Computed interface report: a 75-residue minibinder against a CheC-like protein domain-containing protein from Betaproteobacteria

Target sequence: MQLTPAQHDALSEIANIGASRSAKQLSMLLDDEIHLSVPEVAIVSVAELPGAIGVAVTDDVACVYQDMSGCLTGKARLIFHTHESRMLVQMLVGSVHVLSGISMQIYEHEAMKELGNIIISVCISTMTDMLGKETRLAIPMYCEGVFEEIIEEDSGNAGVLVMKTALTAGRRGISGALIVTLSLPDIIDLLKSLDNFLAGCADQQETK
Starting binder sequence: MSNREIIEELFERYKDVNPPDVLHFLLVLVAMGKSKEEMIRILDEVTEEEWQIIIERYKRETGEGFFGLLKILDN

Backbone model:
């Protein structure tokens, strides 16, 4: 399933708005300047996913995920390489908050859940609001593991919406990917919604 | 006894249940103004599933997630 150039541009603009809103919310939460780069977007198969997001199937990743229900049904996942998520959490938590006898991995678990929930929730709600697809998100969950094992659940008649971006705090940046696994009918419905969105934009550009 | 010392002590006592949930829940209980004795009673009475429900309720009502809660350690 491939995006047309027009669909790609529309999805990119929607993703960028979600990324910008996410960065603003994260900056307020963390009392720090957080940026998300303009997302690279695609729709790929599960087999194409490693190449699309730059994650080998054997790589260790940190994953925040939320089940989706409503007009779109599926699973949203925010994925970072584990070494990058650890670096990010250490930077954001800071040594002043590290308690004796509590490992950074525990902080990583809770910190990543909150970061992922904000990015997933804001990006998904931005998309679904703009496309008129009312969708609910379940409570965020966190796991670490080998990427192949994490995406194994996504087999079958499904496609994956990819929004690859870099998160920057201060001078440090890490790459991550928001991936949304949807059934093939929901992908088709999403593409129709993008076409309708594009038609509405063209009408507004023609009127004054 | 400082909030840091209370959290460190109770984390060590309850960590075998679910370490990330324990840390987060302890921060919530301190932010709610619970005494150490109250925190022990709650930790003994409430299941770890119920800890998560309380954490999510606190976040919904106050807007404070994990990062915001860490700031209670600044003092």

Structures and outcomes alike are computed here: a prediction model, not an assay, decides each one.

The target site is formed by two helical stretches, with L92, V93, V96 and H97 on one and I106, Y107, H109, E110, A111, E114 and N117 on the other, joined by the loop V98 to I102. L30 and I139 lie at its edges. Most of this surface is greasy, but H97, E110 and E114 offer polar partners.

The binder meets it with three helices. On helix 1, I7 packs on target L99 and F11 on I102 and I106, while R4 and E8 bond to target backbone. On helix 2, P19, P20 and L23 cover I106 and its neighbours, H24 bonds to E110, and D21 sits near that same acid. On helix 5, F66, F67, L70 and L73 form a greasy stripe, and D74 bonds to H97. Each mutant below is built from the best design so far and compared with it.

Mutant 1. The variant with P to V at position 19 and L to T at position 70 shows much poorer predicted binding, so the best design so far stays as it was. Binder P19 packs on target I106, and V19 makes no steady contact. L70 covers V93, H97 and Y107, whereas T70 reaches only V96. A smaller, more polar side chain probably suits this greasy patch badly, though the two edits are not separated.

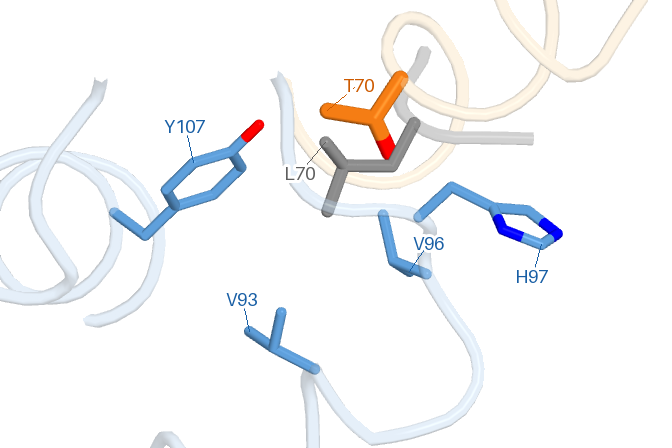
Close-up of L to T at position 70, old side chain gray, new one orange, with target residues V93, V96, H97 and Y107 in blue. In every panel, a dashed line is a polar contact in that particular model; the text counts only contacts that most of the models share.

Mutant 2. Carrying F to Q at position 67, the binder is expected to attach to the target far less firmly, and the edit is dropped. F67 lies in a pocket of target residues L29, L30, L92, A111, E114 and L115. Q67 keeps its own backbone's bond to E114 and gains a side-chain bond to the backbone of L92, but packs only on L29 and L92. The likely reason is a polar side chain in a greasy pocket.

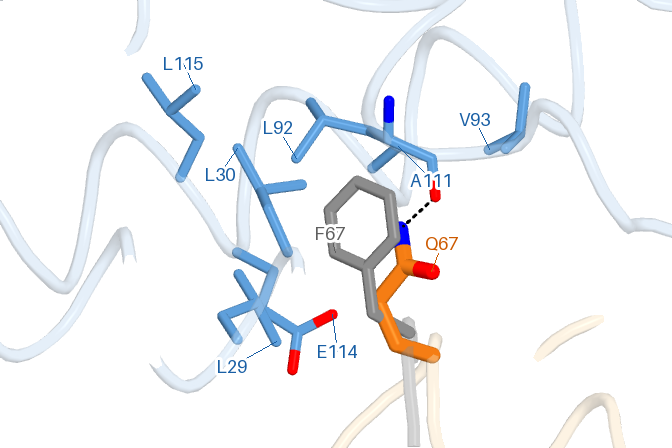
Close-up of F to Q at position 67, with target residues L29, L30, L92, V93, A111, E114 and L115.

Mutant 3. With H to F at position 24 and D to N at position 74, the binder is predicted to hold the target less firmly, and the best design so far is kept. H24 both bonds to and packs on target E110; F24 only packs there. D74 bonds to target H97, and N74 merely comes near it. The loss of two polar contacts may explain the result, but the pair cannot be split.

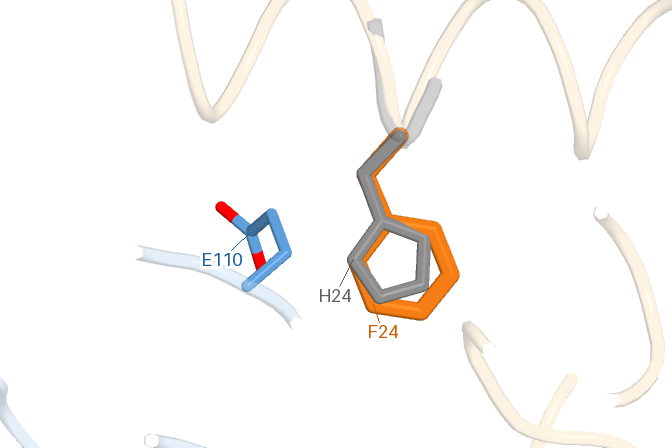
Close-up of H to F at position 24, with target residue E110.

Mutant 4. The binder is changed by F to L at position 67 and D to E at position 74. What follows for predicted binding is enhancement, and both edits are carried forward. L67 touches fewer target residues than F67, keeping L30, A111 and E114 along with the backbone bond to E114. E74 keeps the bond to H97 and, being longer, also packs on it. Which edit brings the gain is not settled here.

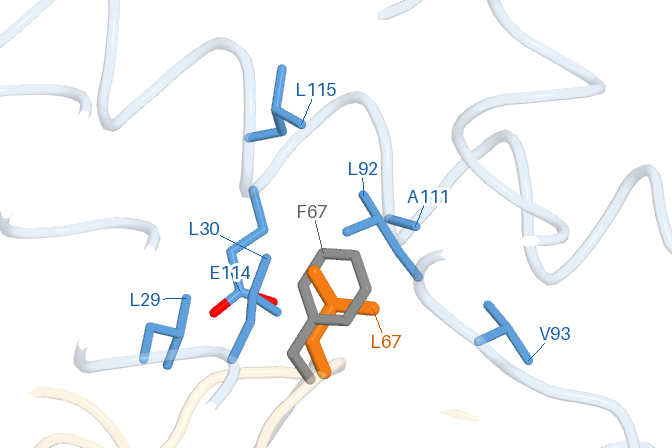
Close-up of F to L at position 67, with target residues L29, L30, L92, V93, A111, E114 and L115.

Mutant 5. My guess, from the model, is that H to F at position 24 with K to R at position 71 weakens binding; neither edit is kept. As in mutant 3, F24 packs on target E110 but gives up the bond H24 makes to it. An aromatic ring cannot replace that polar contact, which is a plausible cause. R71, like K71, only grazes the target, near L29 and H97.

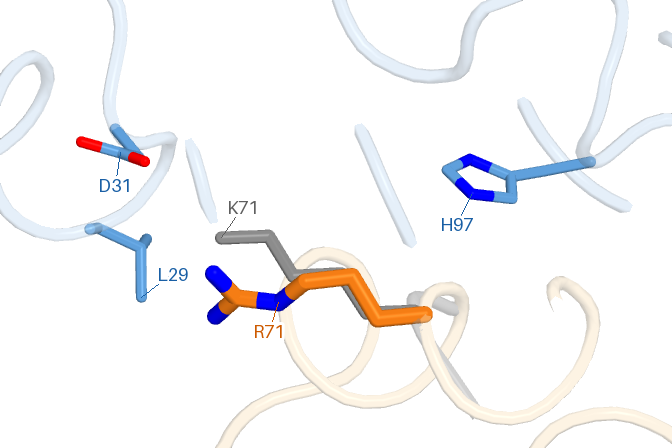
Close-up of K to R at position 71, with target residues L29, D31 and H97.

Mutant 6. The variant with F to Y at position 11 and L to F at position 23 shows better predicted binding and becomes the best design so far. F23 keeps the contacts of L23 with target I102, I106 and Y107 and adds L99. Y11 still packs on I102 but no longer on I106. The larger ring at position 23 probably covers more greasy surface, though the edits are tested only together.

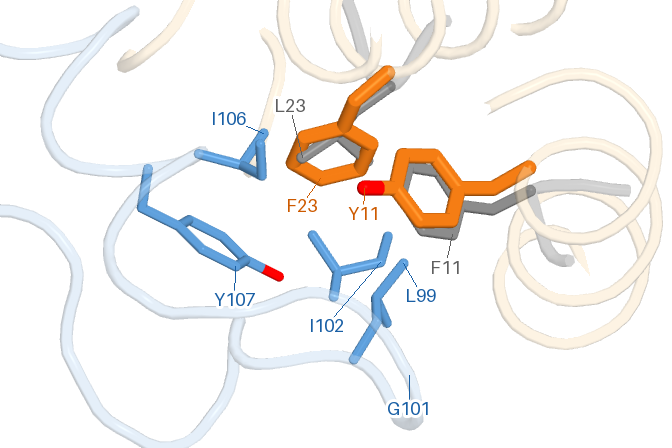
Close-up of L to F at position 23 and F to Y at position 11, with target residues L99, G101, I102, I106 and Y107.

Mutant 7. Carrying L to F at position 67, which restores the starting residue, the binder is expected to attach to the target far less firmly. L67 stays. F67 still packs on target L30, A111 and E114 and trades L92 for V93. Further away, binder I7 loses its packing on L99, and R4 shifts its backbone bond from V96 to S100. The bulkier ring perhaps fits this pocket less well and disturbs helix 1. With E74 present in both designs, this isolates the preference for L over F at position 67.

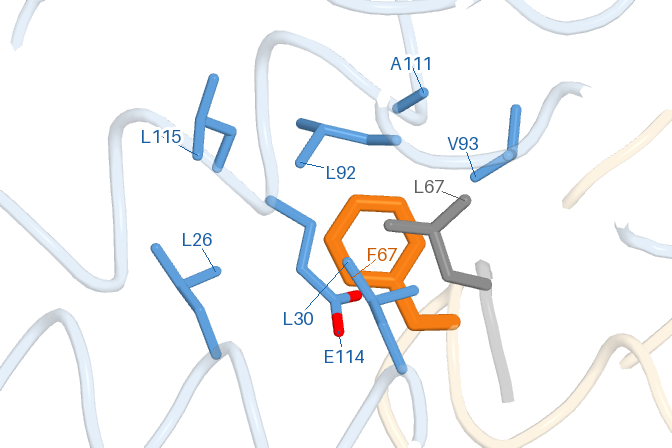
Close-up of L to F at position 67, with target residues L26, L30, L92, V93, A111, E114 and L115.

Mutant 8. With P to R at position 20 and L to F at position 73, the binder is predicted to hold the target less firmly, and both edits are set aside. R20 keeps the packing of P20 on target I106, H109 and E110, and adds a bond to H109 and a salt bridge with E110. F73 packs on H97 and L99 just as L73 does. The listed contacts do not explain the loss.

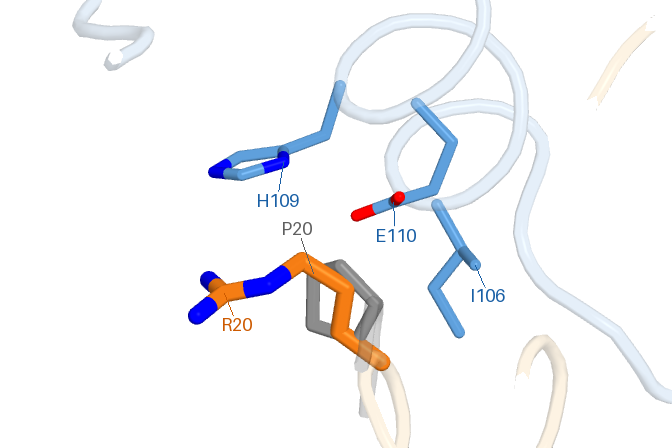
Close-up of P to R at position 20, with target residues I106, H109 and E110.

Mutant 9. The binder is changed by F to Y at position 23 and G to H at position 65. What follows for predicted binding is severe impairment, so F23 and G65 remain. Y23 keeps every packing contact of F23 and adds a bond to target Y107; H65 gains packing on L29 and a bond to E114. Yet R4 loses its bond to the backbone of V98, and E8 its packing on S100. The added hydroxyl may sit poorly in greasy surroundings, but H65 could equally be responsible.

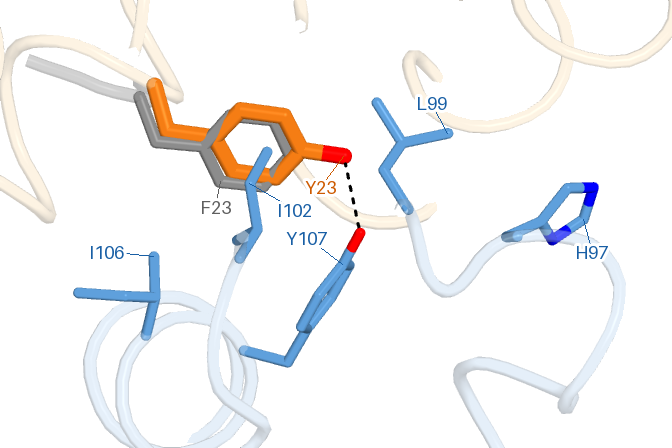
Close-up of F to Y at position 23, with target residues H97, L99, I102, I106 and Y107.

Mutant 10. My guess, from the model, is that T to K at position 62 leaves binding about unchanged. The edit is not carried forward. Neither T62 nor K62, on binder helix 4, makes a steady contact with the target, so a change of charge here probably has little to act on.

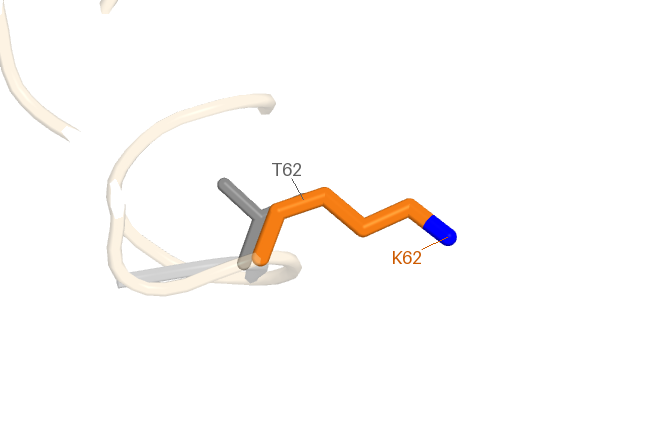
Close-up of T to K at position 62, with no target residue close enough to be drawn.

Mutant 11. The variant with L to F at position 73 shows poorer predicted binding, and L73 is kept. L73 packs on target H97 and L99; F73 keeps only L99. Elsewhere, L70 gains packing on Y107 while P19 loses I106. This edit stands alone, so the cost belongs to it. Since F73 in mutant 8 keeps both contacts and that design also does worse, the ring's extra bulk is a likelier cause than the missing contact.

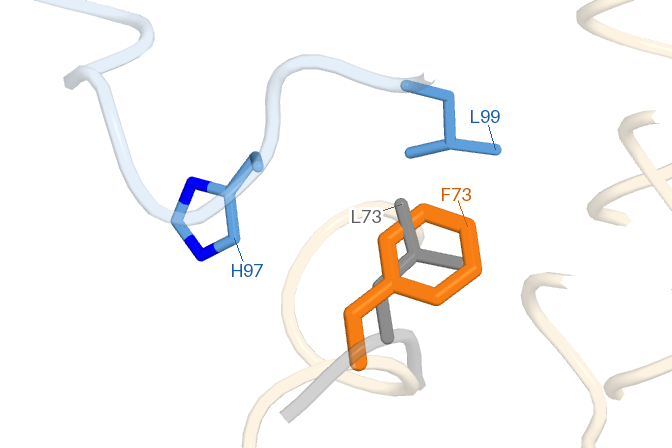
Close-up of L to F at position 73, with target residues H97 and L99.

Mutant 12. Carrying Q to D at position 52 and L to Y at position 67, the binder is expected to attach to the target far less firmly, and neither edit is kept. Y67 touches more of the target than L67, adding L26, V93 and I118 and a bond to the backbone of A111, but its own backbone's bond to E114 disappears. I7 again loses L99. Q52 only brushes K113, and D52 touches nothing steadily. Tyrosine is probably too large and too polar for this pocket, though D52 is not ruled out.

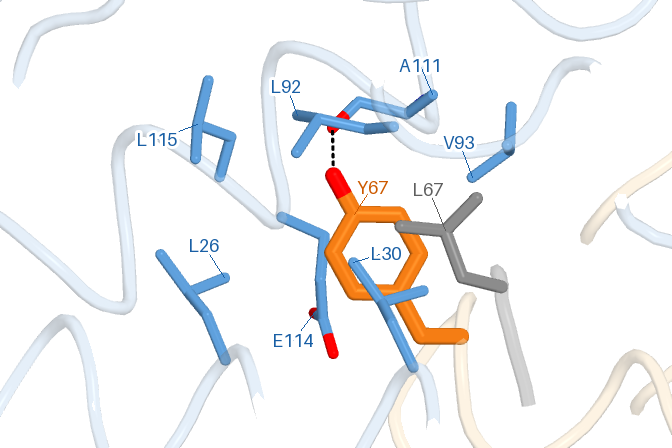
Close-up of L to Y at position 67, with target residues L26, L30, L92, V93, A111, E114 and L115.

Mutant 13. With D to K at position 21, the binder is predicted to hold the target more firmly, and the edit is carried forward into a new best design so far. D21 places a negative charge close to target E110, also negative. K21 comes only loosely near E110, and P19 loses its packing on I106. The gain most likely comes from relieving the repulsion between like charges.

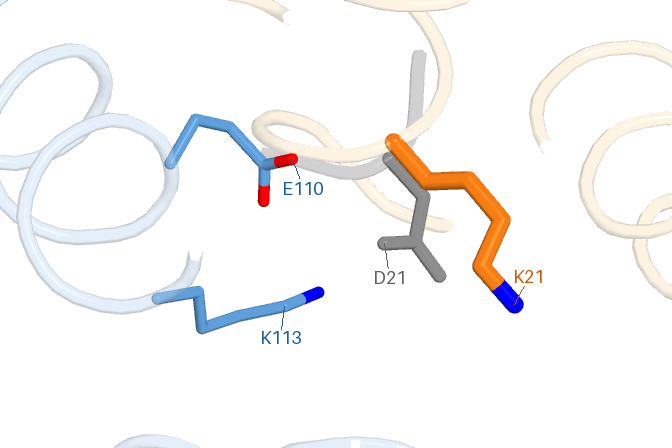
Close-up of D to K at position 21, with target residues E110 and K113.

Mutant 14. The binder is changed by Y to E at position 11 and L to A at position 73. What follows for predicted binding is severe impairment, and both edits are rejected. Y11 packs on target I102, and L73 on H97 and L99. The model finds no dependable placement for the mutant, so its new contacts cannot be read. A charged residue and a much smaller one in greasy positions plausibly cost packing, but their shares are unknown.

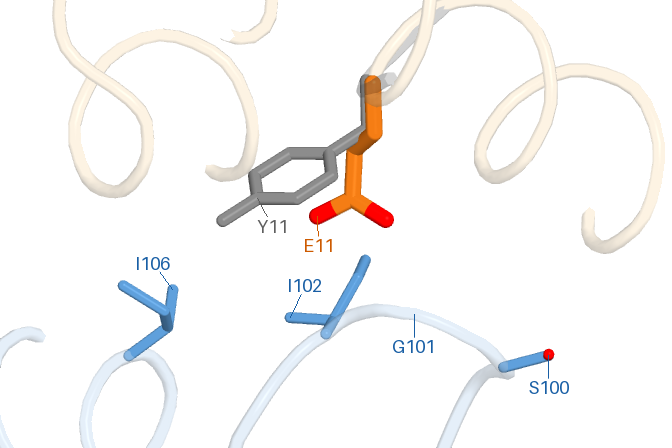
Close-up of Y to E at position 11, laid onto the earlier design's pose, with target residues S100, G101, I102 and I106.

Mutant 15. My guess, from the model, is that Y to F at position 11 with K to R at position 71 leaves binding about unchanged; the best design so far stands. F11 packs on target I102 and regains I106, which Y11 does not touch. R71 stays at the margin, near D31 and H97. Both residues at position 11 are aromatic, which may be why the swap matters little.

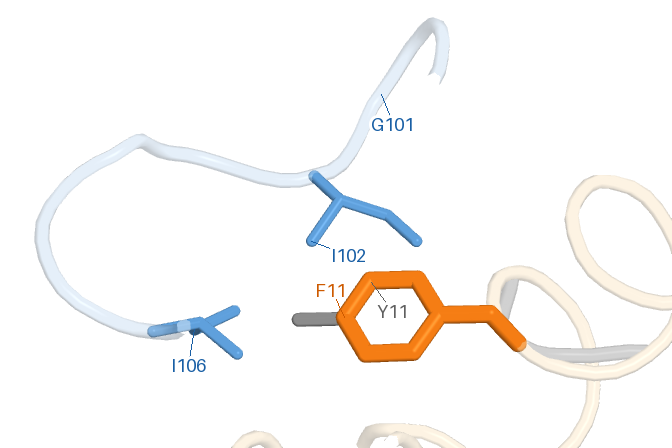
Close-up of Y to F at position 11, with target residues G101, I102 and I106.

Mutant 16. The variant with R to E at position 4 and F to R at position 66 shows much poorer predicted binding, and neither edit is kept. R4 bonds to the backbone of target V96 and V98 and packs on L99. F66 packs on Y107, E110 and A111, and its backbone bonds to E114. No reliable placement emerges for the mutant. Reversing one charge and putting another in place of a greasy ring probably both hurt, but they are not separated.

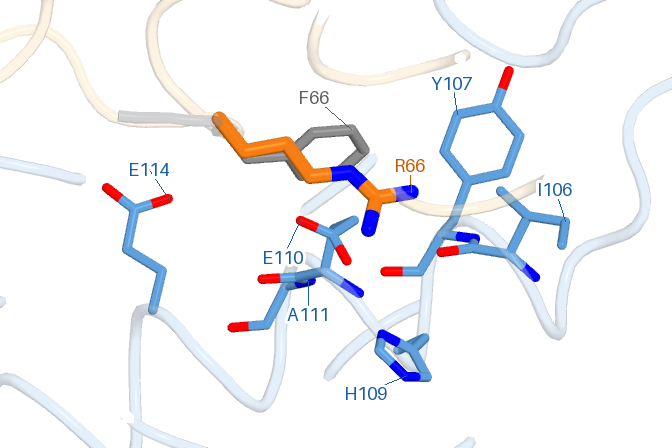
Close-up of F to R at position 66, laid onto the earlier design's pose, with target residues I106, Y107, H109, E110, A111 and E114.

Mutant 17. Carrying Y to R at position 11 and L to F at position 70, the binder is expected to attach to the target far less firmly, and both edits are dropped. Y11 packs on target I102, and L70 on V93 and H97. Again the model cannot settle the mutant on the site. A charge beside I102 is a plausible fault, but the bulkier F70 may contribute.

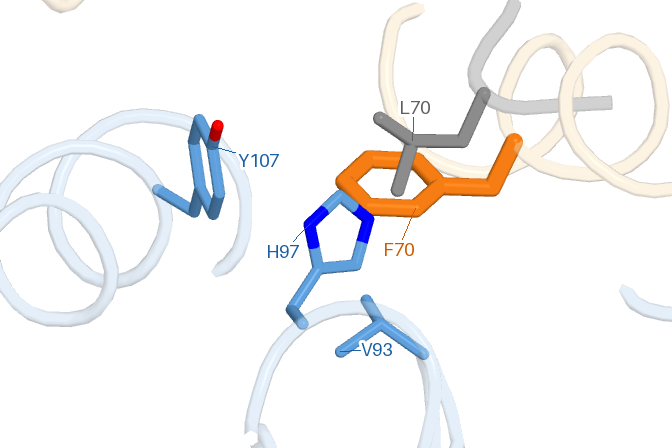
Close-up of L to F at position 70, with target residues V93, H97 and Y107.

Mutant 18. With P to V at position 20, the binder is predicted to hold the target less firmly, and P20 is retained. V20 packs on the same target residues as P20, namely I106, H109 and E110, so the contacts do not explain the loss. As a single edit, it does place the cost at this position.

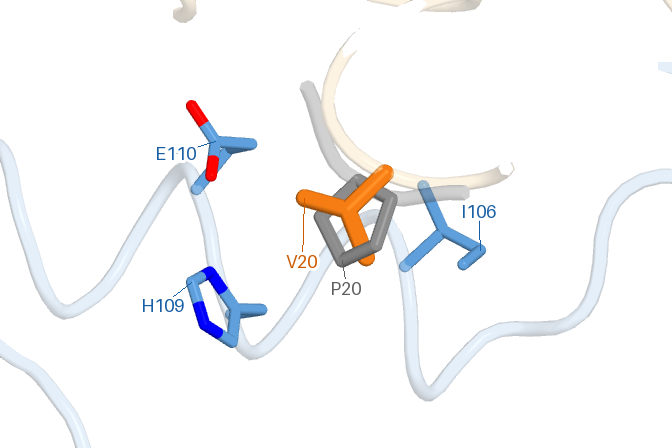
Close-up of P to V at position 20, with target residues I106, H109 and E110.

The overall best is mutant 13, predicted to bind far better than the starting design. It carries five edits: F to Y at 11, D to K at 21, L to F at 23, F to L at 67 and D to E at 74.

Best binder sequence: MSNREIIEELYERYKDVNPPKVFHFLLVLVAMGKSKEEMIRILDEVTEEEWQIIIERYKRETGEGFLGLLKILEN

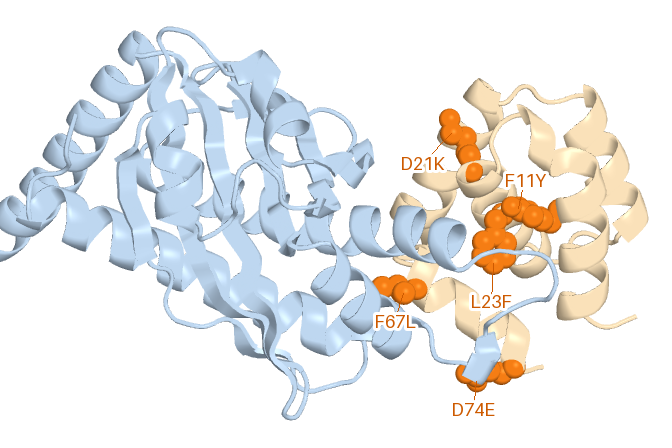
The whole complex, target pale blue and binder pale orange, with the side chains that differ from the start as orange spheres.

What this target wants from a binder, as far as the predictions show, is a greasy helix 5 flanked by well-placed polar contacts. Position 67 is the clearest case: leucine is favored in the pocket around target L30, L92, A111 and E114, phenylalanine does worse, and glutamine fails alone. Position 73 also favors leucine over phenylalanine, against H97 and L99. Leucine at 70 and phenylalanine at 66 look important, but their replacements are tried only alongside other edits.

On helix 2, the predictions favor proline at 20 and avoiding a negative charge at 21, near target E110. Phenylalanine at 23 appears in a better pair, and histidine at 24 is lost in two worse ones; both are sensible to keep, without proof for either alone. On helix 1, an aromatic residue at 11 seems suitable, tyrosine or phenylalanine alike, while charged replacements appear only in failing pairs. R4, which holds target backbone, is best left in place.

At position 74, an acid that bonds to H97 is a reasonable choice, with glutamate part of a better pair. Position 62, away from the target, tolerates change. Above all, the predictions advise against polar groups in the greasy pocket and against judging an edit by its contacts alone, since several mutants gain contacts and still do worse.